A lone phenylalanine stood among the strands, helices and loops of this site on the NADPH-dependent 7-cyano-7-deazaguanine reductase of Prochlorococcus marinus.

The target sequence was: MSTAKLDDSTQRPLYGERIIKESKIICFENPNKKRIYEISIDLPEFTCKCPFSGYPDFAKLNIIYQPNLRVYELKSLKLYINNFRDIKISHEEVVNRIMDDLLSAGSPHWIHLNASFNPRGNVSMQLDIFSGQKKN

The starting design, a 67-residue minibinder, was: DEYLEVRLVFNLDKDDGPDGDDYITVRIFFDLELFDEDSEKFLKAIIDYFEKSDGKKPEIEFFIRKQ

Structure prediction before any mutation:
Amino acid sequence: MSTAKLDDSTQRPLYGERIIKESKIICFENPNKKRIYEISIDLPEFTCKCPFSGYPDFAKLNIIYQPNLRVYELKSLKLYINNFRDIKISHEEVVNRIMDDLLSAGSPHWIHLNASFNPRGNVSMQLDIFSGQKKN
Amino acid sequence: DEYLEVRLVFNLDKDDGPDGDDYITVRIFFDLELFDEDSEKFLKAIIDYFEKSDGKKPEIEFFIRKQ
């Protein structure tokens, strides 16, 4: 982490950091590493845009994971998810990007992301992505 | 065997409009035999964290379930 010294009359160029990390998933430290538990987070109003038409796509997301050192902070997660509202992106690409960002932020023992997209025409799509290792 | 499910519902909308609420539901699962003071500290830390950020307590429900 770089340190920036703020003086009374100086300006800091924080804009570049915000561009790279427009919306970050923040975590707090797992307060109880010696217990094994699962956390399931329901995010019922996911929205992104169709890459071809630009019309909104709606989905329900569920994230279930076993925390290791970190637990996802819910307000930051909701803000991160809401930023996809205006992004044109395919169902497969957006779910994989969210998984990659969850893995990078939280490094859980394992994580399961499920996305249930509303039907389009006669097609209803559900995407399930696993990462990590579940042990007995 | 039995497990404890703790359901936390965080309502992030301020008003009771007819548009419904924007909320996040969190479910935390514990082995019931291993639920102890450390498990309570974890729950308290999560609740405190969000209470400070929103000023609202979540609605909390407890269920004992069988796998």

Every structure here was predicted and every change in binding computed, with nothing measured at the bench.

The first mutant, p.Phe29Ile/p.Tyr49Arg, altered the binder's second strand and its helix. Neither old residue had assignable contacts, because the starting design could not be placed reliably on the target. The predicted effect on binding was favorable, and this became the current lead. Ile29 made a main-chain hydrogen bond with target Glu38, and Arg49 lay against target Phe28. Isoleucine favors strands and arginine can stack on aromatic rings, so either edit might have helped.

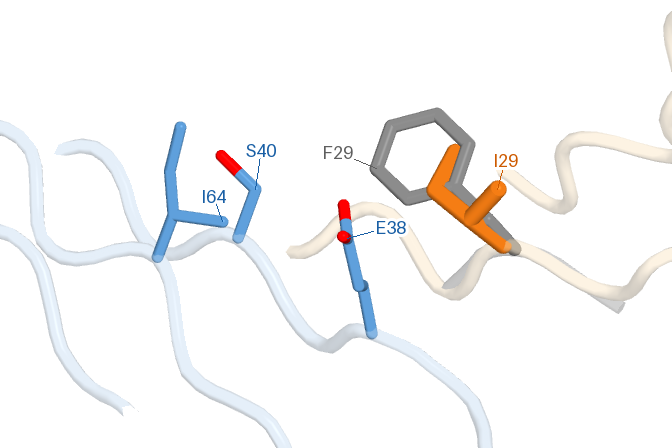
The p.Phe29Ile edit, with the old side chain gray, the new one orange, and target Glu38, Ser40 and Ile64 blue. Throughout, dashed lines are the polar contacts of just the one model drawn; the text follows the consensus of the predictions, so the two can differ.

Both edits in p.Tyr23Asn/p.Ile28His fell on the second strand, where Tyr23 grazed target Asp42 and Pro44, and Ile28 rested on target Ile39. The pair made predicted binding weaker, and no dependable docking remained. Losing the hydrophobic contact between the isoleucines was a plausible cause, though the tyrosine may also have mattered.

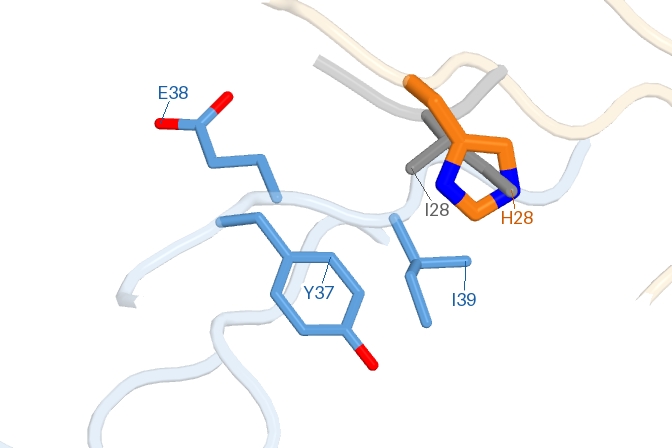
The p.Ile28His edit with target Tyr37, Glu38 and Ile39.

In the helix, p.Ser39Asp replaced a serine that just reached target Asn32 and Arg35. In modelled binding, the mutant was essentially unchanged, and it was not kept. The aspartate formed a salt bridge with target Arg35 and a hydrogen bond to target Tyr37, perhaps only repaying the cost of stripping water from the charges.

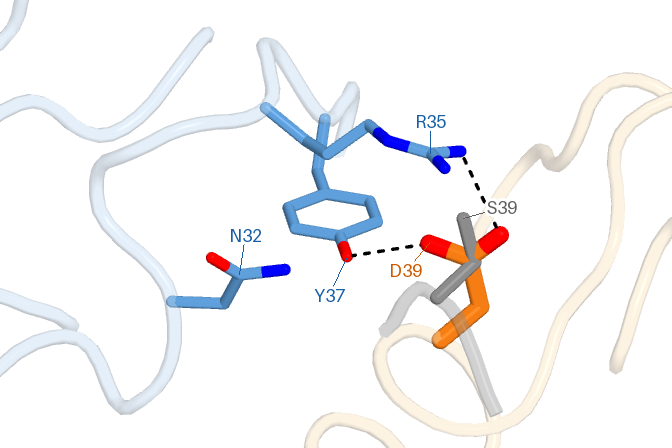
The p.Ser39Asp edit with target Asn32, Arg35 and Tyr37.

Next came p.Asp15Glu/p.Arg27Leu/p.Leu34Trp. In the binder's loops, Asp15 had no regular partner and Leu34 brushed target Arg35; on the strand, Arg27 hydrogen-bonded to target Ser40 and paired with target Asp42. The computed effect on binding was about nil, so the current lead stayed. Glu15 skimmed target Leu79, and Trp34 found no lasting contact. Leu27 lost the salt bridge but kept the main-chain bond to target Ser40, suggesting that strand pairing mattered more here than charge.

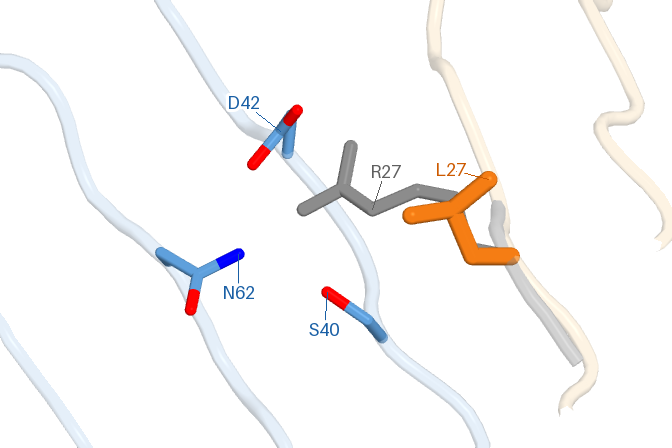
The p.Arg27Leu edit with target Ser40, Asp42 and Asn62.

The edit p.Asp54Leu changed a helix residue that had no consistent contact with the target. It made predicted binding stronger and was carried forward. Leu54 settled against target Leu74 and Lys75, while binder Val26 gained contact with target Ile41 and binder Ser53 bonded to the backbone of target Lys75. Leucine probably extended the hydrophobic interface, covering the target leucine and the lysine's aliphatic stem as a carboxylate could not.

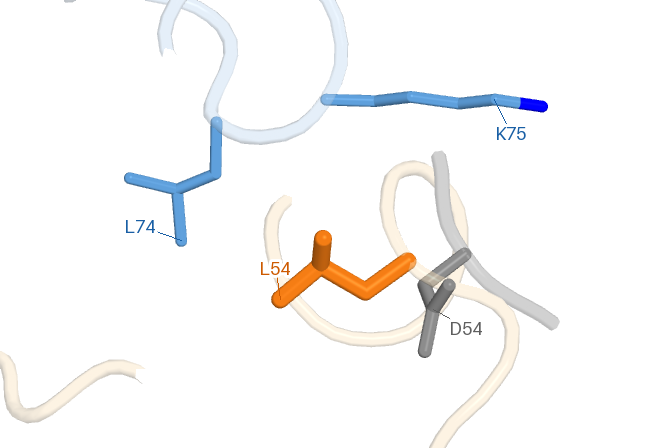
The p.Asp54Leu edit with target Leu74 and Lys75.

In p.Ile28Lys/p.Arg49Ile, the strand gave up an isoleucine that now lightly touched target Tyr37 and Glu38, and the helix gave up the arginine on target Phe28. Binding-wise, this mutant was predicted to be severely impaired. It had no trustworthy placement, so I could not separate the cost of a charge near a hydrophobic surface from that of removing the arginine.

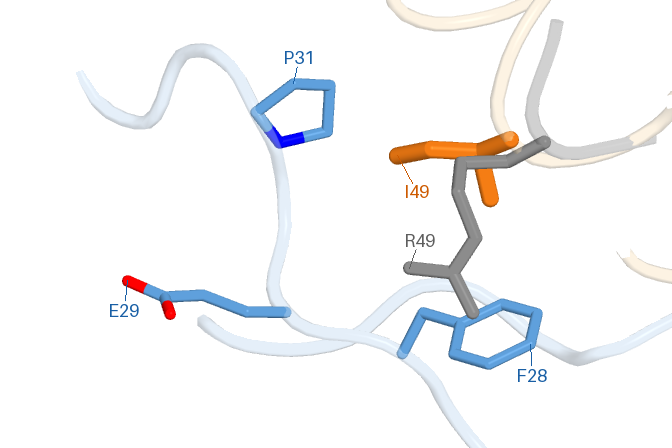
The p.Arg49Ile edit with target Phe28, Glu29 and Pro31.

The helix edit p.Ile46Phe enlarged a residue nestled among target Phe28, Pro31 and Val71. Its predicted effect on binding was strongly unfavorable, leaving no well-defined complex. Both side chains being hydrophobic, the likely problem was shape, with a rigid ring crowding a space that suited isoleucine.

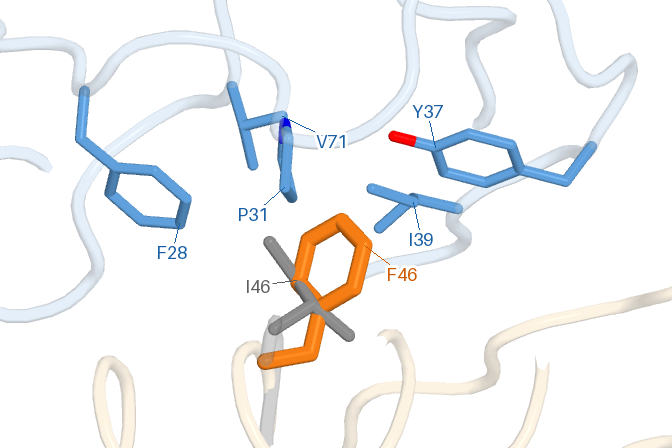
The p.Ile46Phe edit with target Phe28, Pro31, Tyr37, Ile39 and Val71.

One turn earlier, p.Phe42Asn removed a ring that lay against target Pro31, Asn32 and Tyr37. This made modelled binding far weaker. The binder adopted a different pose, with Asn42 only grazing target Val123. Asparagine presumably offered too little nonpolar surface to hold this part of the helix in place.

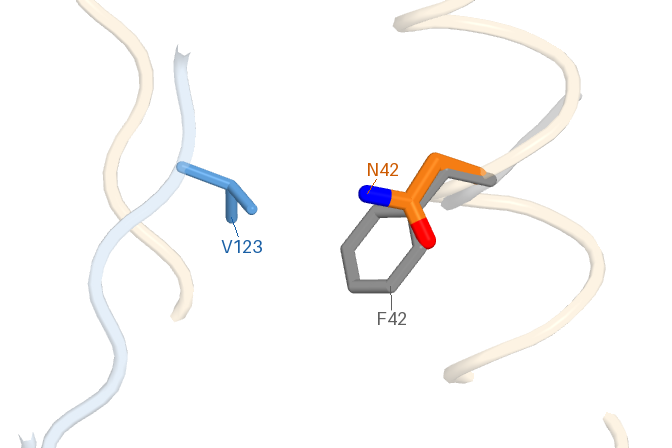
The p.Phe42Asn edit with target Val123, the old binder overlaid on the new pose.

Three strand positions changed in p.Ile24Arg/p.Thr25Arg/p.Arg27Leu. Ile24 had contacted target Leu43 and Lys78, while Thr25 and Arg27 paired through their backbones with target Asp42 and Ser40, respectively. In computed binding, the mutant was impaired. The binder moved, with Arg24 reaching target Asn96 and Ile129, Arg25 forming a salt bridge and backbone bond with target Asp128, and Leu27 pairing with target Gln126. An exposed strand edge could apparently find another partner without making a better interface.

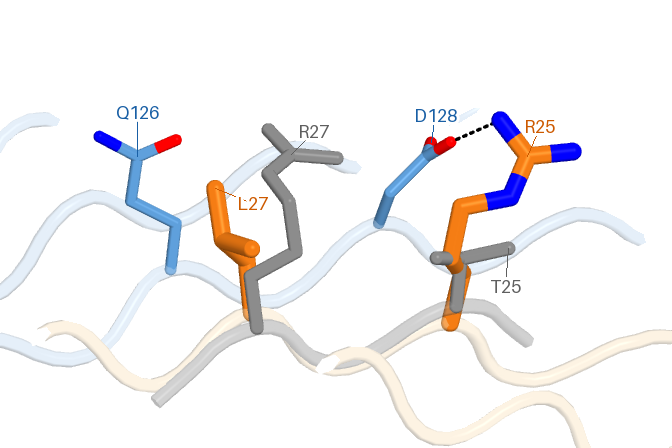
The p.Arg27Leu and p.Thr25Arg edits with target Gln126 and Asp128, the old binder overlaid on the new pose.

Back on the helix, p.Ala45Met lengthened a side chain resting on target Pro31. The predicted effect on binding was negligible, and alanine stayed. Methionine touched the same proline, while binder Asp38 lost its salt bridge to target Arg35. The extra length seemed to find nothing more to bury.

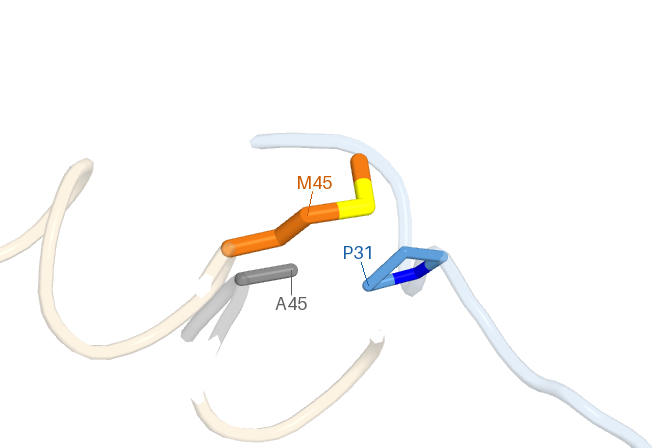
The p.Ala45Met edit with target Pro31.

The mutant p.Thr25Pro/p.Arg27Glu/p.Asp38Glu altered the strand residues paired with target Asp42 and Ser40, plus the helix aspartate bridged to target Arg35. It made predicted binding no different and was set aside. Both backbone pairings survived, proline's presumably through its carbonyl, and Glu38 hydrogen-bonded to target Asn32. The salt bridges from binder positions 27 and 38 disappeared, possibly offset by a new one between binder Asp16 and target Lys78.

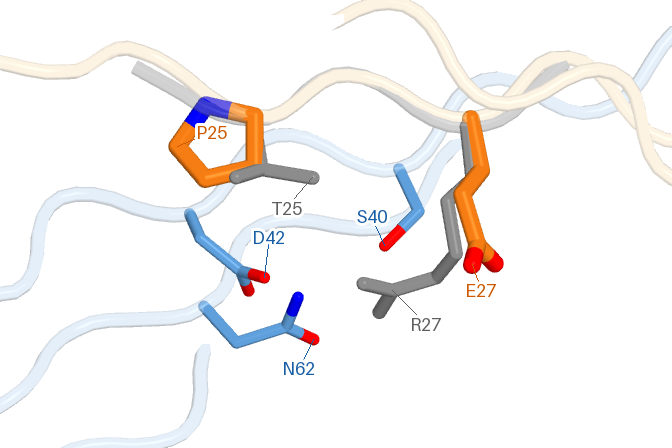
The p.Arg27Glu and p.Thr25Pro edits with target Ser40, Asp42 and Asn62.

With p.Thr25Arg/p.Asp38Asn/p.Ser53Trp, the partners of target Asp42 and Arg35 changed again, alongside a helix serine that hydrogen-bonded to target Glu73 and the backbone of target Lys75. As for binding, the mutant was modelled as badly impaired, with no reliable pose. Tryptophan may have overfilled the serine's niche, but the other edits could not be excluded.

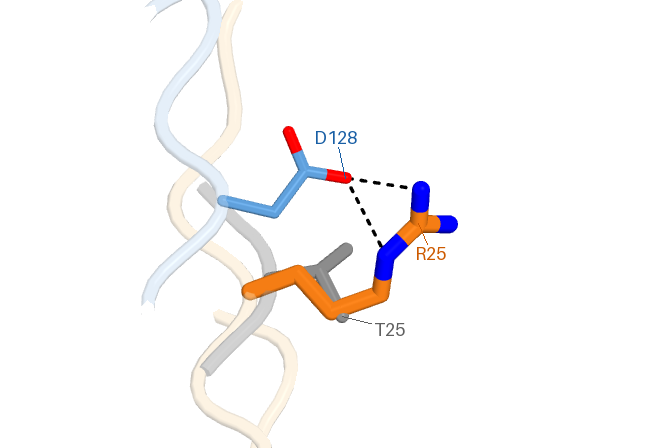
The p.Thr25Arg edit with target Asp128, the old binder overlaid on the new pose.

The single edit p.Ile28Tyr replaced the strand isoleucine that skimmed target Tyr37 and Glu38. Its computed effect on binding was strongly unfavorable, and the docking became uncertain. Such light contacts did not explain so large a loss. Since the mutants carrying histidine or lysine here also lost their pose, I suspected that isoleucine supported the strand's shape or the binder's own packing.

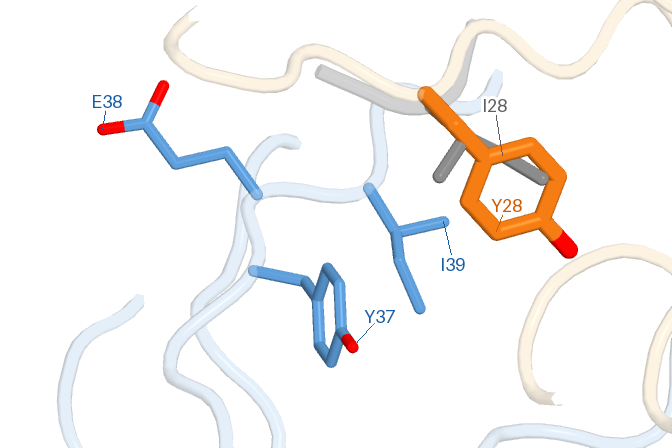
The p.Ile28Tyr edit with target Tyr37, Glu38 and Ile39.

Loop, strand and helix all changed in p.Asp21Trp/p.Val26Met/p.Ser53Gln. Asp21 had brushed target Pro44 and Glu45, Val26 sat against target Ile41 and Leu74, and Ser53 bonded to target Glu73 and Lys75. Together the edits made predicted binding much weaker, with no convincing placement. Each added bulk, so crowding was plausible, although its location was unresolved.

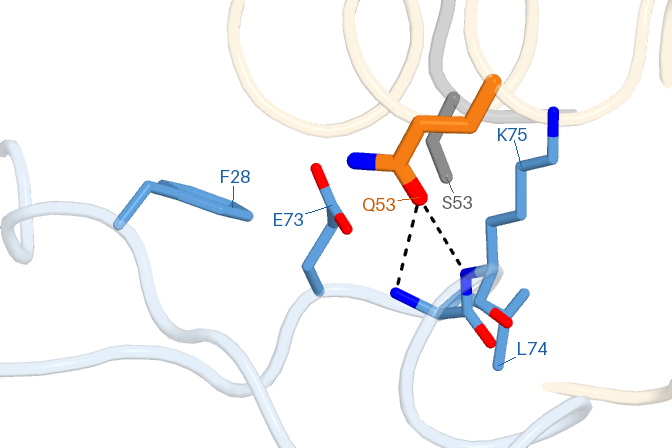
The p.Ser53Gln edit with target Phe28, Glu73, Leu74 and Lys75.

On the strand, p.Thr25Ile exchanged the threonine paired with target Asp42 for another beta-branched residue. Binding-wise, the mutant was predicted to be about unchanged, and it was not retained. Ile25 kept the backbone bond and packing, suggesting that the hydroxyl was dispensable. Elsewhere, binder Asp19 gained a salt bridge to target Arg85, while the helix lost some contact with target Pro31 and Val71.

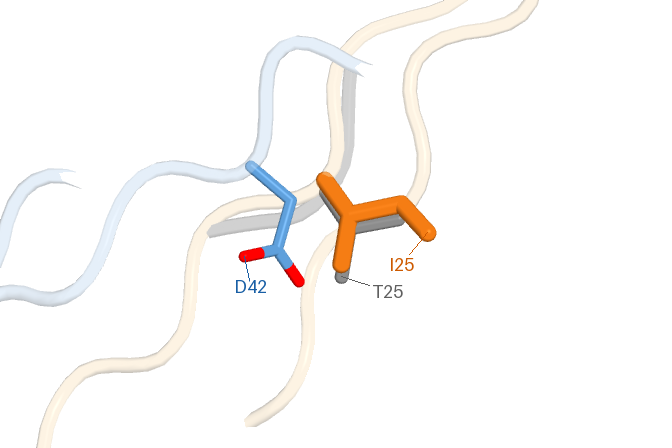
The p.Thr25Ile edit with target Asp42.

The edit p.Ala45Leu returned to the helix alanine on target Pro31. Its modelled effect on binding was essentially null, leaving the current lead in place. Leucine met the same proline, and binder Arg49 added a hydrogen bond to the backbone of target Glu29. As with methionine, the position seemed to accept bulk without rewarding it.

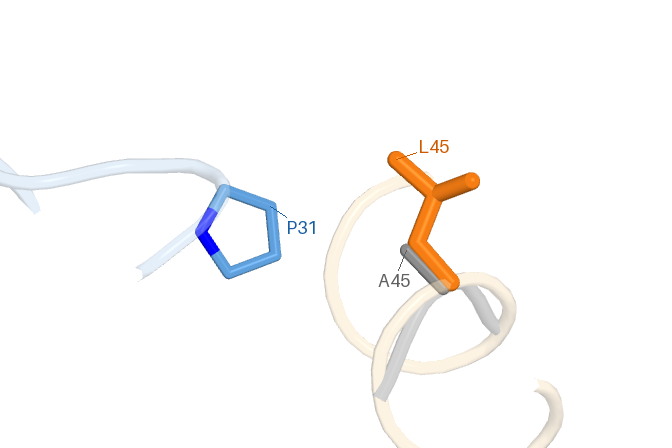
The p.Ala45Leu edit with target Pro31.

In p.Asp21Phe/p.Ile24Met/p.Asp38Glu, the outgoing residues were the loop aspartate near target Pro44 and Glu45, the strand isoleucine on target Leu43 and Lys78, and the helix aspartate bridged to target Arg35. The combination made predicted binding stronger and became the current lead. Phe21 lay across target Leu43, Glu45 and Lys78, Met24 turned to target Leu74, and Glu38 touched target Arg35 without a salt bridge. Binder Lys14 and Asp16 gained salt bridges to target Glu45 and Lys78, respectively. Broader hydrophobic coverage was a reasonable explanation, but no single edit could take the credit.

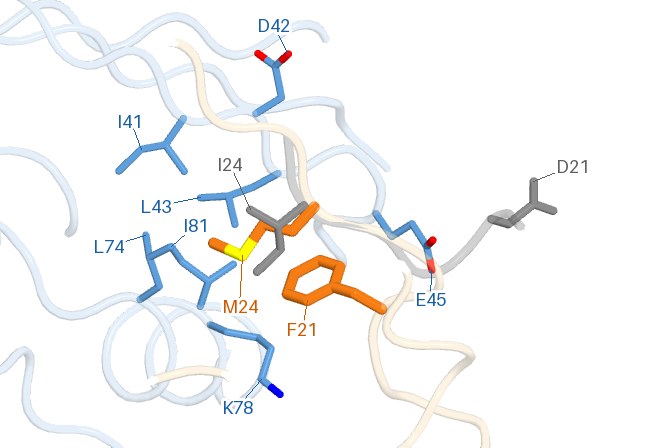
The p.Ile24Met and p.Asp21Phe edits with target Ile41, Asp42, Leu43, Glu45, Leu74, Lys78 and Ile81.

The edit p.Phe42Thr replaced the helix phenylalanine lying on target Pro31, Asn32 and Tyr37. Its predicted effect on binding was strongly favorable, and it joined the current lead. Thr42 stayed against target Asn32 and Tyr37 and added a hydrogen bond to that asparagine. Threonine probably suited this mixed surface by combining a hydrogen-bonding group, which phenylalanine lacked, with a nonpolar methyl, which the earlier asparagine lacked.

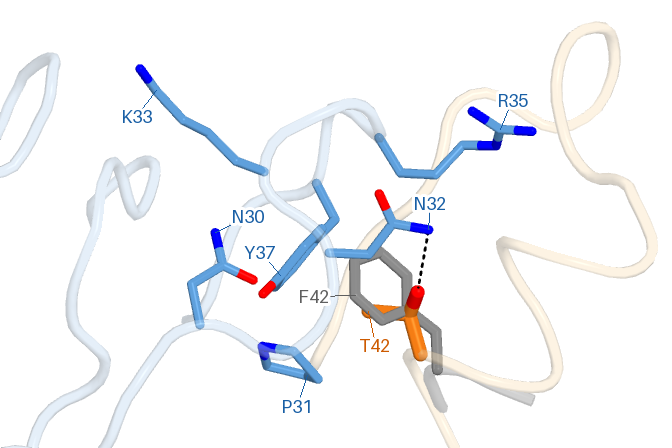
The p.Phe42Thr edit with target Asn30, Pro31, Asn32, Lys33, Arg35 and Tyr37.

The mutant p.Asp19Glu/p.Met24Ile/p.Ser53Glu changed a loop aspartate bridged to target Arg85, the strand methionine on target Leu74, and the helix serine bonded to target Glu73 and the backbone of target Leu74 and Lys75. It made computed binding slightly weaker and was dropped. Glu19 kept the salt bridge, but Ile24 made only glancing contacts and Glu53 put a negative charge beside target Glu73. Repulsion and looser packing may both have contributed, as may the lost bridge between binder Asp16 and target Lys78.

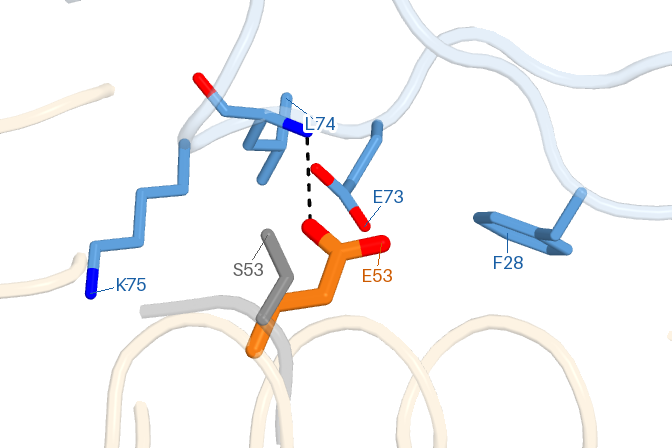
The p.Ser53Glu edit with target Phe28, Glu73, Leu74 and Lys75.

The best design overall carried p.Asp21Phe/p.Ile24Met/p.Phe29Ile/p.Asp38Glu/p.Phe42Thr/p.Tyr49Arg/p.Asp54Leu. It had a confidently modelled interface and was predicted to bind far better than the start.

Its sequence was: DEYLEVRLVFNLDKDDGPDGFDYMTVRIIFDLELFDEESEKTLKAIIDRFEKSLGKKPEIEFFIRKQ

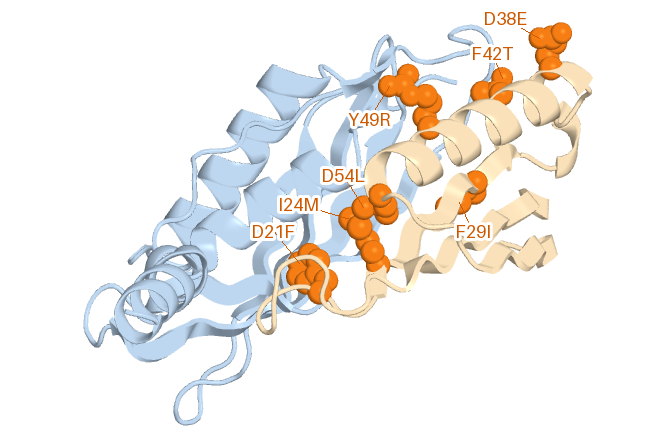
The whole final complex, with the target pale blue, the binder pale orange and side chains differing from the start as orange spheres.

The predictions favored a binder that paired its strand with the target's and laid a helix alongside. Binder positions 25, 27 and 29 made backbone bonds to target Asp42, Ser40 and Glu38, and the first two tolerated several side chains. Target Leu74 was best surrounded by hydrophobic residues, here binder Phe10, Met24, Val26, Phe50 and Leu54, of which Leu54 showed its benefit in isolation. Along the helix, the preferred arrangement had a small, partly polar threonine at 42, isoleucine at 46, arginine at 49 against target Phe28, and a small hydrogen-bonding serine at 53. The favored loop offered an aromatic ring to target Leu43 and acidic side chains to target Lys78 and Arg85, although the evidence there, and at binder positions 49 and 53, came from combined edits.

The clearest things to avoid in the binder were tyrosine in place of Ile28, phenylalanine at 46 and asparagine at 42, and, less certainly, bulk or negative charge at 53. Neither an extra salt bridge from position 39 nor a larger hydrophobic residue at 45 bought any predicted affinity.